Q: What is the starting design, and how does it sit?

A: It is a nanobody directed at a DNA ligase from an unclassified Caudoviricetes virus.

Target: MAQRTLFSRPSGPKVSKPIKRRPKVQLDREVLELINRRQRQILVHSNLYYRQNVNLITDAQYDRWSHQLYDLIQDHPKEFRKSAWYEAFRTFDGNTGMGLPYTDPWVEGTATHLLKISGGQPT

Starting binder: DVQLQESGGGLVQAGGSLRLSCAASGSIFRFILTGWWRQAPGKEREFVARIFFGDDTNLADSVKGRFTISIDSAENTLALQMNRLKPEDTAVYYCFALDGTIYWGQGTQVTVSS

The predicted pose of the binder on its target:
């Protein structure tokens, strides 16, 4: 059998060649950017909250971003599937960041730098 | 790697306006926090304004009501609108951005003459 490629085939070939998937299935770049942004916001502020015992934003702001991200994920599954933290957010329910990978080294490093440059107080 | 480039500085009369822009290599939306600091001759660098992802802004008390910070998604830039400029606003203005590491631009000179 073709070694390892026997009958497997696949290759998410579709993703990298949106030949003309153009429009009907074309990704909305602004939505994808917003999903990515909200993912990072939730992860970094979850690290601040759960690991460092600091809030740089209000609970209301965090909740607003969490609900927005949840809605974006439900309304834009194609963009979500291409987002930077797709696997981490697949089971996100919009309520808490406790199960998210906020201890990821990038998240922790970013949160630490944010504390240094922001002065450590909520807006 | 990320490069930040400021533009829009120059000489302006007191009471005038300037708009600074900061372009980033890659998407400006990758950053958690972007903003502006400034340094006047002989002084330490001081905070001017910051924005979390185009939503949540904070400005220094000395510029509140006169300066506005925003992200222009169409231009992929961070902007600082400076109105009612005063001679005290004379400084080199630096853009910064954070995404795991902090990046600084090279600065753009703003000179406000009386």
């Amino acid at each position: 059998m073709a070694q390892r490629t026997l009958f497997s085939r696949p290759s998410g070939p579709k993703v990298s060649k949106p030949i003309k998937r153009r429009p009907k299935v074309q990704l909305d770049r602004e939505v994808l950017e917003l999903i990515n942004r909200r993912q990072r916001q939730i992860l970094v502020h979850s690290n601040l909250y759960y690991r460092q015992n600091v809030n740089l934003i209000t609970d209301a702001q965090y909740d607003r971003w969490s609900h927005q991200l949840y809605d974006l994920i439900q309304d834009h599954p194609k963009e979500f599937r291409k987002s930077a933290w797709y696997e981490a957010f697949r089971t996100f329910d919009g309520n808490t960041g406790m199960g998210l990978p906020y201890t990821d080294p990038w998240v922790e490093g970013t949160a630490t730098h944010l504390l240094k440059i922001s002065g450590g107080q909520p807006t | 790697d990320v490069q930040l480039q400021e533009s829009g500085g120059g000489l302006v009369q007191a009471g005038g306006s300037l708009r600074l822009s900061c372009a980033a290599s890659g998407s400006i939306f990758r950053f958690i926090l972007t903003g502006w600091w400034r340094q006047a001759p002989g002084k330490e660098r001081e905070f001017v304004a910051r924005i979390f992802f185009g939503d949540d802004t904070n400005l220094a008390d000395s510029v509140k009501g006169r300066f506005t910070i925003s992200i222009d998604s169409a231009e992929n830039t961070l902007a600082l609108q400076m109105n009612r400029l005063k001679p005290e606003d004379t400084a080199v203005y630096y853009c910064f951005a954070l995404d795991g590491t902090i990046y600084w631009g090279q600065g753009t000179q703003v000179t406000v003459s009386s």

Numbering is sequential along each chain, not by antibody convention. All structures and outcomes here are computed rather than measured. The binder's CDR1 and CDR2 meet the target helix bearing Arg37, Arg40 and Gln41, while its Leu33, Phe52 and CDR3 cover the helix bearing Leu114 and Ile117.

Q: What happens to binding with F53N and T101L in the binder?

A: It is predicted to weaken. Phe53 lies against target Arg37, Arg40 and Gln41, while Thr101 grazes target His113. The mutant cannot be placed reliably, so the cause is unclear.

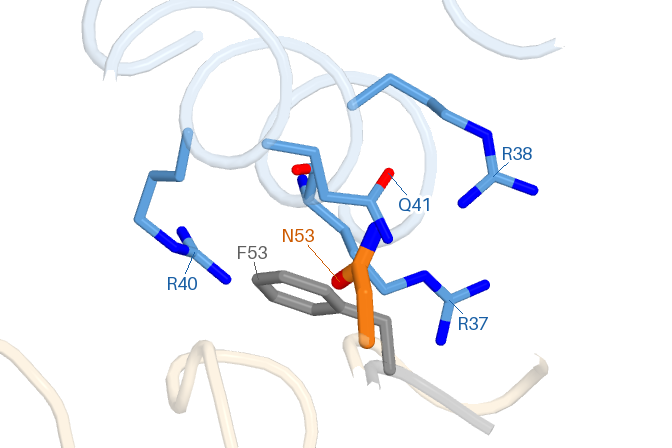
F53N overlaid on the earlier pose near target Arg37 and Gln41, with the old side chain gray, the new orange and target residues blue. In every panel, a dashed line is a polar contact in that particular model; the text follows the consensus of the predictions, so the two can differ.

Q: Would the binder do better or worse after F29W and F53G?

A: Better, by prediction, so both are kept. The larger Trp29 spans target Glu33 and Arg37, though the backbone hydrogen bond to target Arg40 goes. Gly53 gives up the ring's contacts but keeps its backbone bond to target Arg37. Removing bulk may let the loops settle differently.

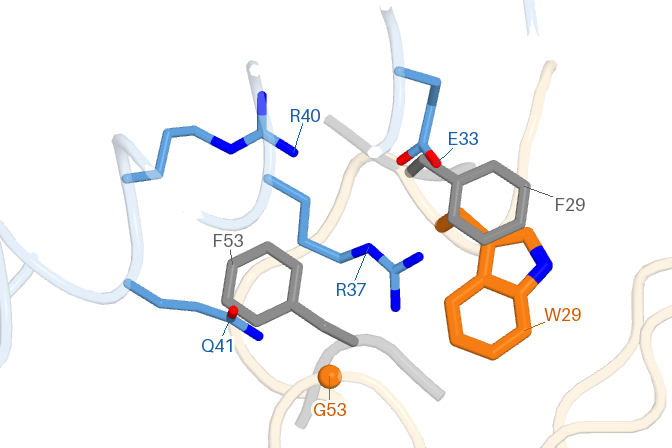
F29W and F53G beside target Glu33, Arg37, Arg40 and Gln41.

Q: Can a W29F, G53L mutant out-bind the best design so far?

A: No, it is predicted to fall far short. Phe29 regains the backbone bond to target Arg40 but leaves Arg37. Leu53 touches that arginine without glycine's hydrogen bond, suggesting a side chain here may get in the way.

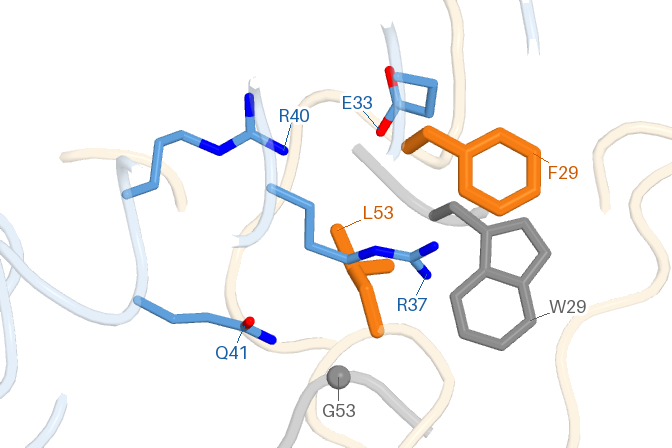
W29F and G53L beside target Glu33, Arg37 and Arg40.

Q: Are I32L and F52I favorable?

A: Yes, the predicted gain is large, and both carry forward. Leu32 keeps target Arg40 and Gln41 but releases Val44. Ile52 keeps the ring's contacts with target His45, Leu56, Ile57 and Trp65, losing Leu114. Binder Leu33 and Arg50 now rest against target Ser118, so a smaller hydrophobe at 52 may allow closer seating.

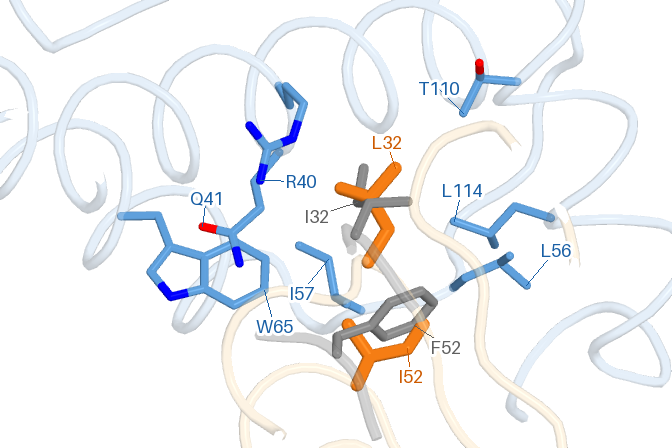
I32L and F52I among target Gln41, Leu56, Ile57 and Trp65.

Q: What do G53R and D55L do to binding?

A: Predicted binding drops sharply, with no dependable placement. Gly53 sits lightly by target Gln61 and Trp65, and Asp55 forms a salt bridge with target Arg64. Removing that acid while adding a positive charge plausibly suits this arginine-rich surface poorly.

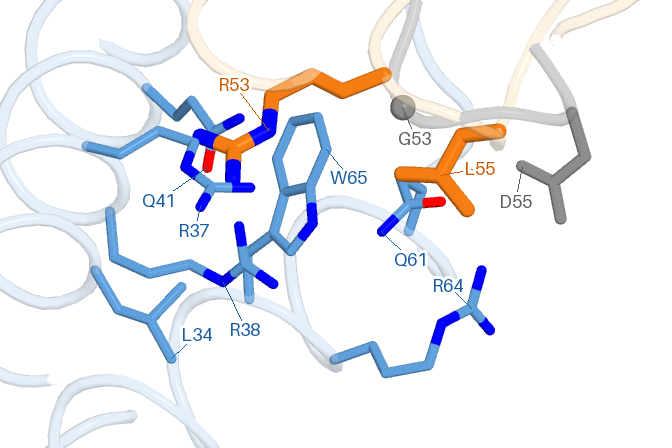
G53R and D55L overlaid on the earlier pose near target Gln61, Arg64 and Trp65.

Q: Is it better or worse with R30H and D55K?

A: Much worse, the prediction says, and the mutant's position is uncertain. Arg30 has a backbone bond to target Arg40. Lys55 replaces the acid paired with target Arg64, so repulsion is a possible cause.

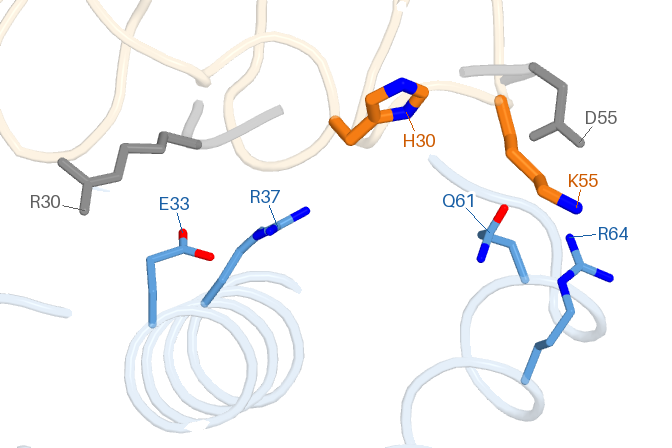
R30H and D55K overlaid on the earlier pose near target Arg37 and Arg64.

Q: Can R30L with L98Y beat the best design so far?

A: No, it is expected to bind less well. Leu30 trades the backbone bond to target Arg40 for one to Gln41. Tyr98 extends leucine's reach from target His113 and Leu114 to Thr110 and Ile117, adding hydrogen bonds. However, the binder moves, and its Trp37 loses target Ile117, which may offset those gains.

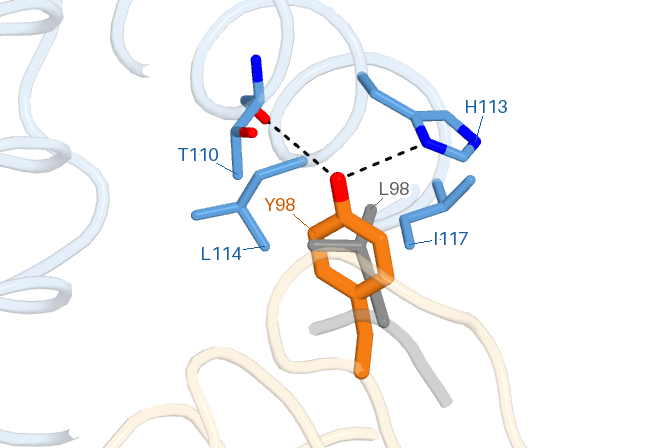
L98Y against target Thr110, His113, Leu114 and Ile117.

Q: Is D55E with L98F a favorable change?

A: Yes, it is predicted to help, and both stay. Glu55 preserves the salt bridge to target Arg64. Phe98 adds target Thr110 and Ile117 to leucine's contacts, a broad nonpolar ring plausibly covering this helix better. The binder's framework Trp37 also gains target Gly120 and Gln121.

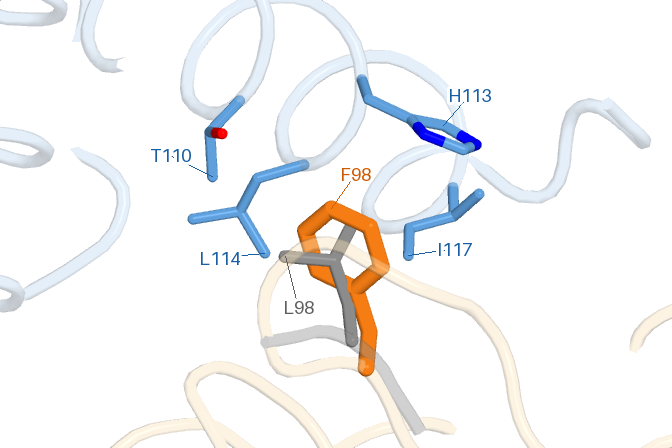
L98F against target Thr110, His113, Leu114 and Ile117.

Q: What happens with D56W and D99M?

A: Modelled binding gets much weaker. Asp56 lies against target Leu56 and Ile57, whereas Trp56 meets target Gln61, Arg64 and Trp65. Met99 loses a faint contact with target Trp106. The binder repositions, perhaps to accommodate tryptophan, and its Leu32 leaves target Gln41 and Leu114.

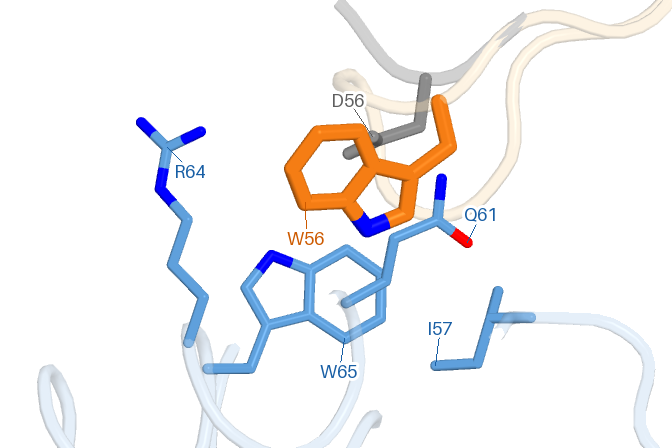
D56W near target Ile57, Arg64 and Trp65, with the old binder overlaid on the new pose.

Q: Would L33W and N58Q make it better or worse?

A: Far worse in the prediction, with no reliable arrangement. Leu33 nestles against target Leu114, Ile117 and Ser118, and Asn58 hydrogen-bonds to that serine's backbone. Either larger replacement could disturb this fit.

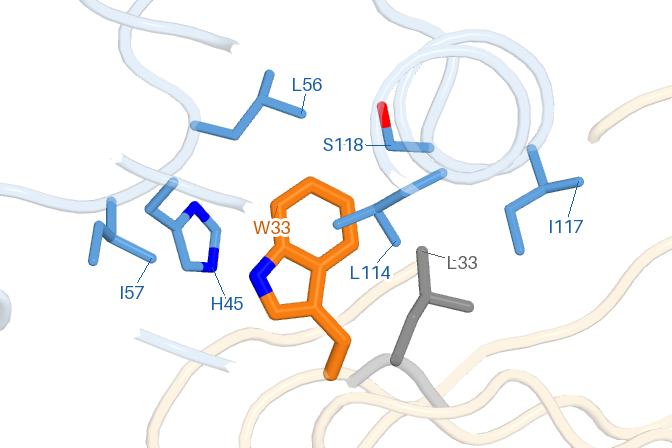
L33W near target Leu114, Ile117 and Ser118.

Q: Can L32F with D99G overtake the best design so far?

A: No, it is predicted to trail. Phe32 adds target Arg40, Val44 and Thr110 to Gln41 and Leu114, while Gly99 loses target Trp106. The binder shifts, and its Phe47, Arg50 and Asp56 lose contacts, so the ring may gain locally at a wider cost.

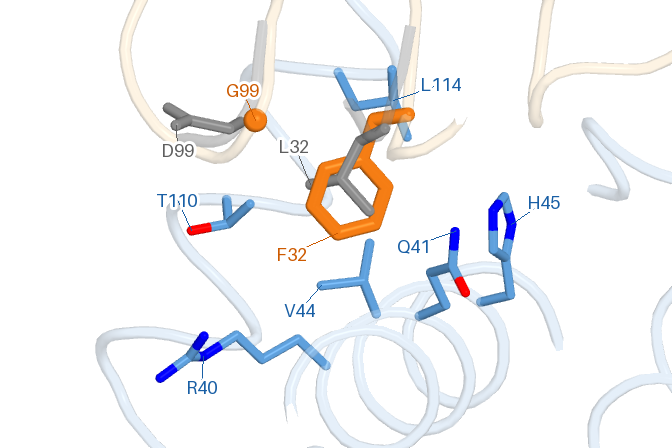
L32F and D99G, with target Arg40, Gln41, Val44 and Leu114.

Q: Are W29Q and G100K favorable?

A: No, they are predicted to be strongly unfavorable. Trp29 and Gln29 both only skim target Arg37, and Lys100, like glycine, just brushes target Thr110 and His113. Binder Asp56 loses target Leu56, but the contacts hardly explain so large a drop.

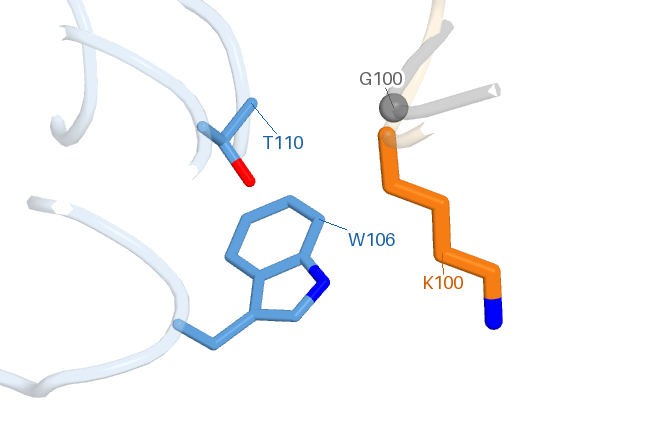
G100K near target Trp106 and Thr110.

Q: How does binding respond to L33F and D99E?

A: It is expected to weaken greatly, and no trustworthy complex emerges. Asp99 scarcely reaches target Trp106, whereas Leu33 is central, against target Leu114, Ile117 and Ser118. As with tryptophan, a ring at 33 may be too bulky.

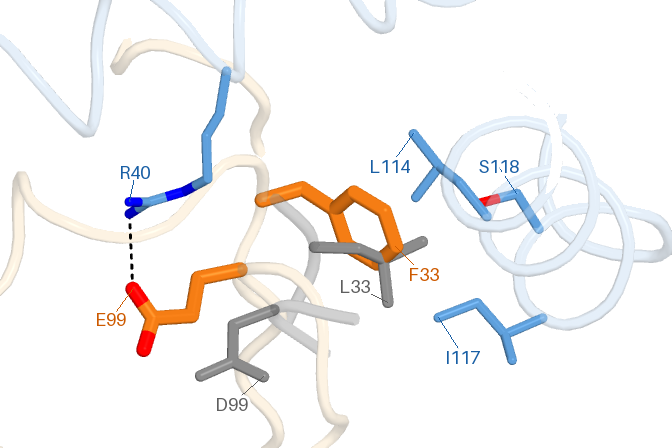
L33F and D99E, with target Leu114, Ile117 and Ser118.

Q: Better or worse after W29K and R30K?

A: Much worse, as modelled. Both original residues touch the target only lightly. Lys29 gains a backbone bond to target Arg37 and Lys30 meets target Glu33, but binder Leu32, Phe47 and Asp56 lose contacts. Extra positive charge near the target's arginines may contribute.

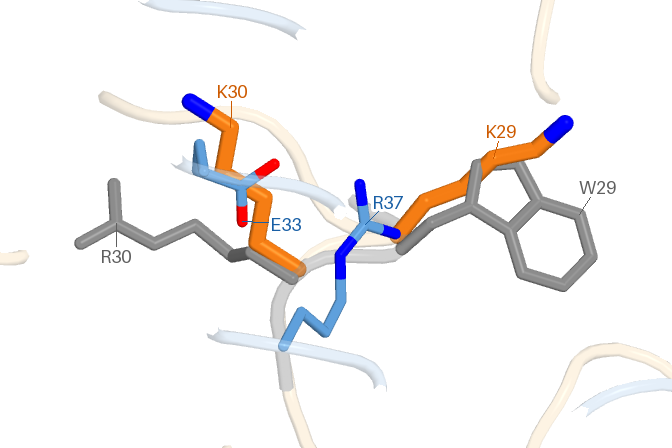
W29K and R30K beside target Glu33 and Arg37.

Q: Can R50A with F98L outdo the best design so far?

A: No, predicted binding is weaker. Ala50 still touches target Ser118 but lacks arginine's hydrogen bond to its backbone. Leu98 gives up target Thr110 and Ile117. Either loss could matter.

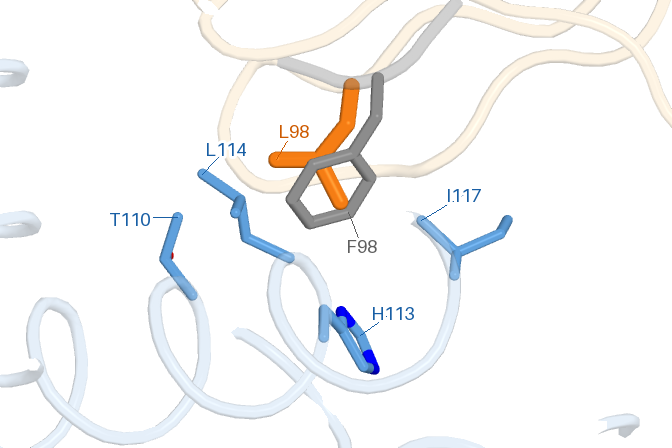
F98L against target Thr110, His113, Leu114 and Ile117.

Q: Are E55D and I102L favorable?

A: No, the prediction is unfavorable. Asp55 loses the salt bridge to target Arg64, although aspartate makes it in earlier designs, so length alone is not the explanation. Leu102 exchanges contact with target His113 for glancing touches on Ile117 and Pro122.

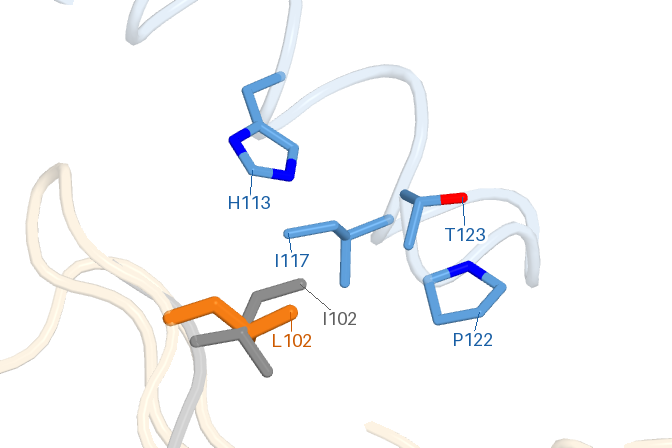
I102L near target His113, Ile117 and Pro122.

Q: Which design is best overall?

A: The one combining F29W, I32L, F52I, F53G, D55E and L98F. It is predicted to bind far better than the start, with a confidently modelled interface.

Final binder: DVQLQESGGGLVQAGGSLRLSCAASGSIWRFLLTGWWRQAPGKEREFVARIIGGEDTNLADSVKGRFTISIDSAENTLALQMNRLKPEDTAVYYCFAFDGTIYWGQGTQVTVSS

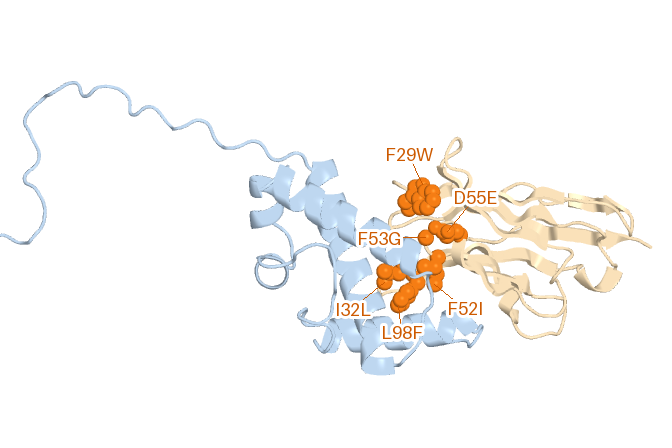
The final complex, with the target pale blue, the binder pale orange and side chains differing from the start as orange spheres.

Q: What does this target want from a binder?

A: The predictions favor nonpolar cover of the target helix from Thr110 to Ser118, using binder Leu32, Leu33, Phe98 and Ile102. Binder Ile52 and Asp56 meet target Leu56 and Ile57, while framework Trp37 and Phe47 meet the target's tail around Gly120. They also favor hydrogen-bond donors at binder 50 and 58 for the backbone of target Ser118, an acid at 55 for target Arg64, and glycine at 53.

They disfavor rings at binder 32, 33 and 56, and added positive charge at 29, 53, 55 and 100. Extra contacts at one position can come with a poorer overall fit. Since the substitutions all come in pairs, each single-position preference remains an inference.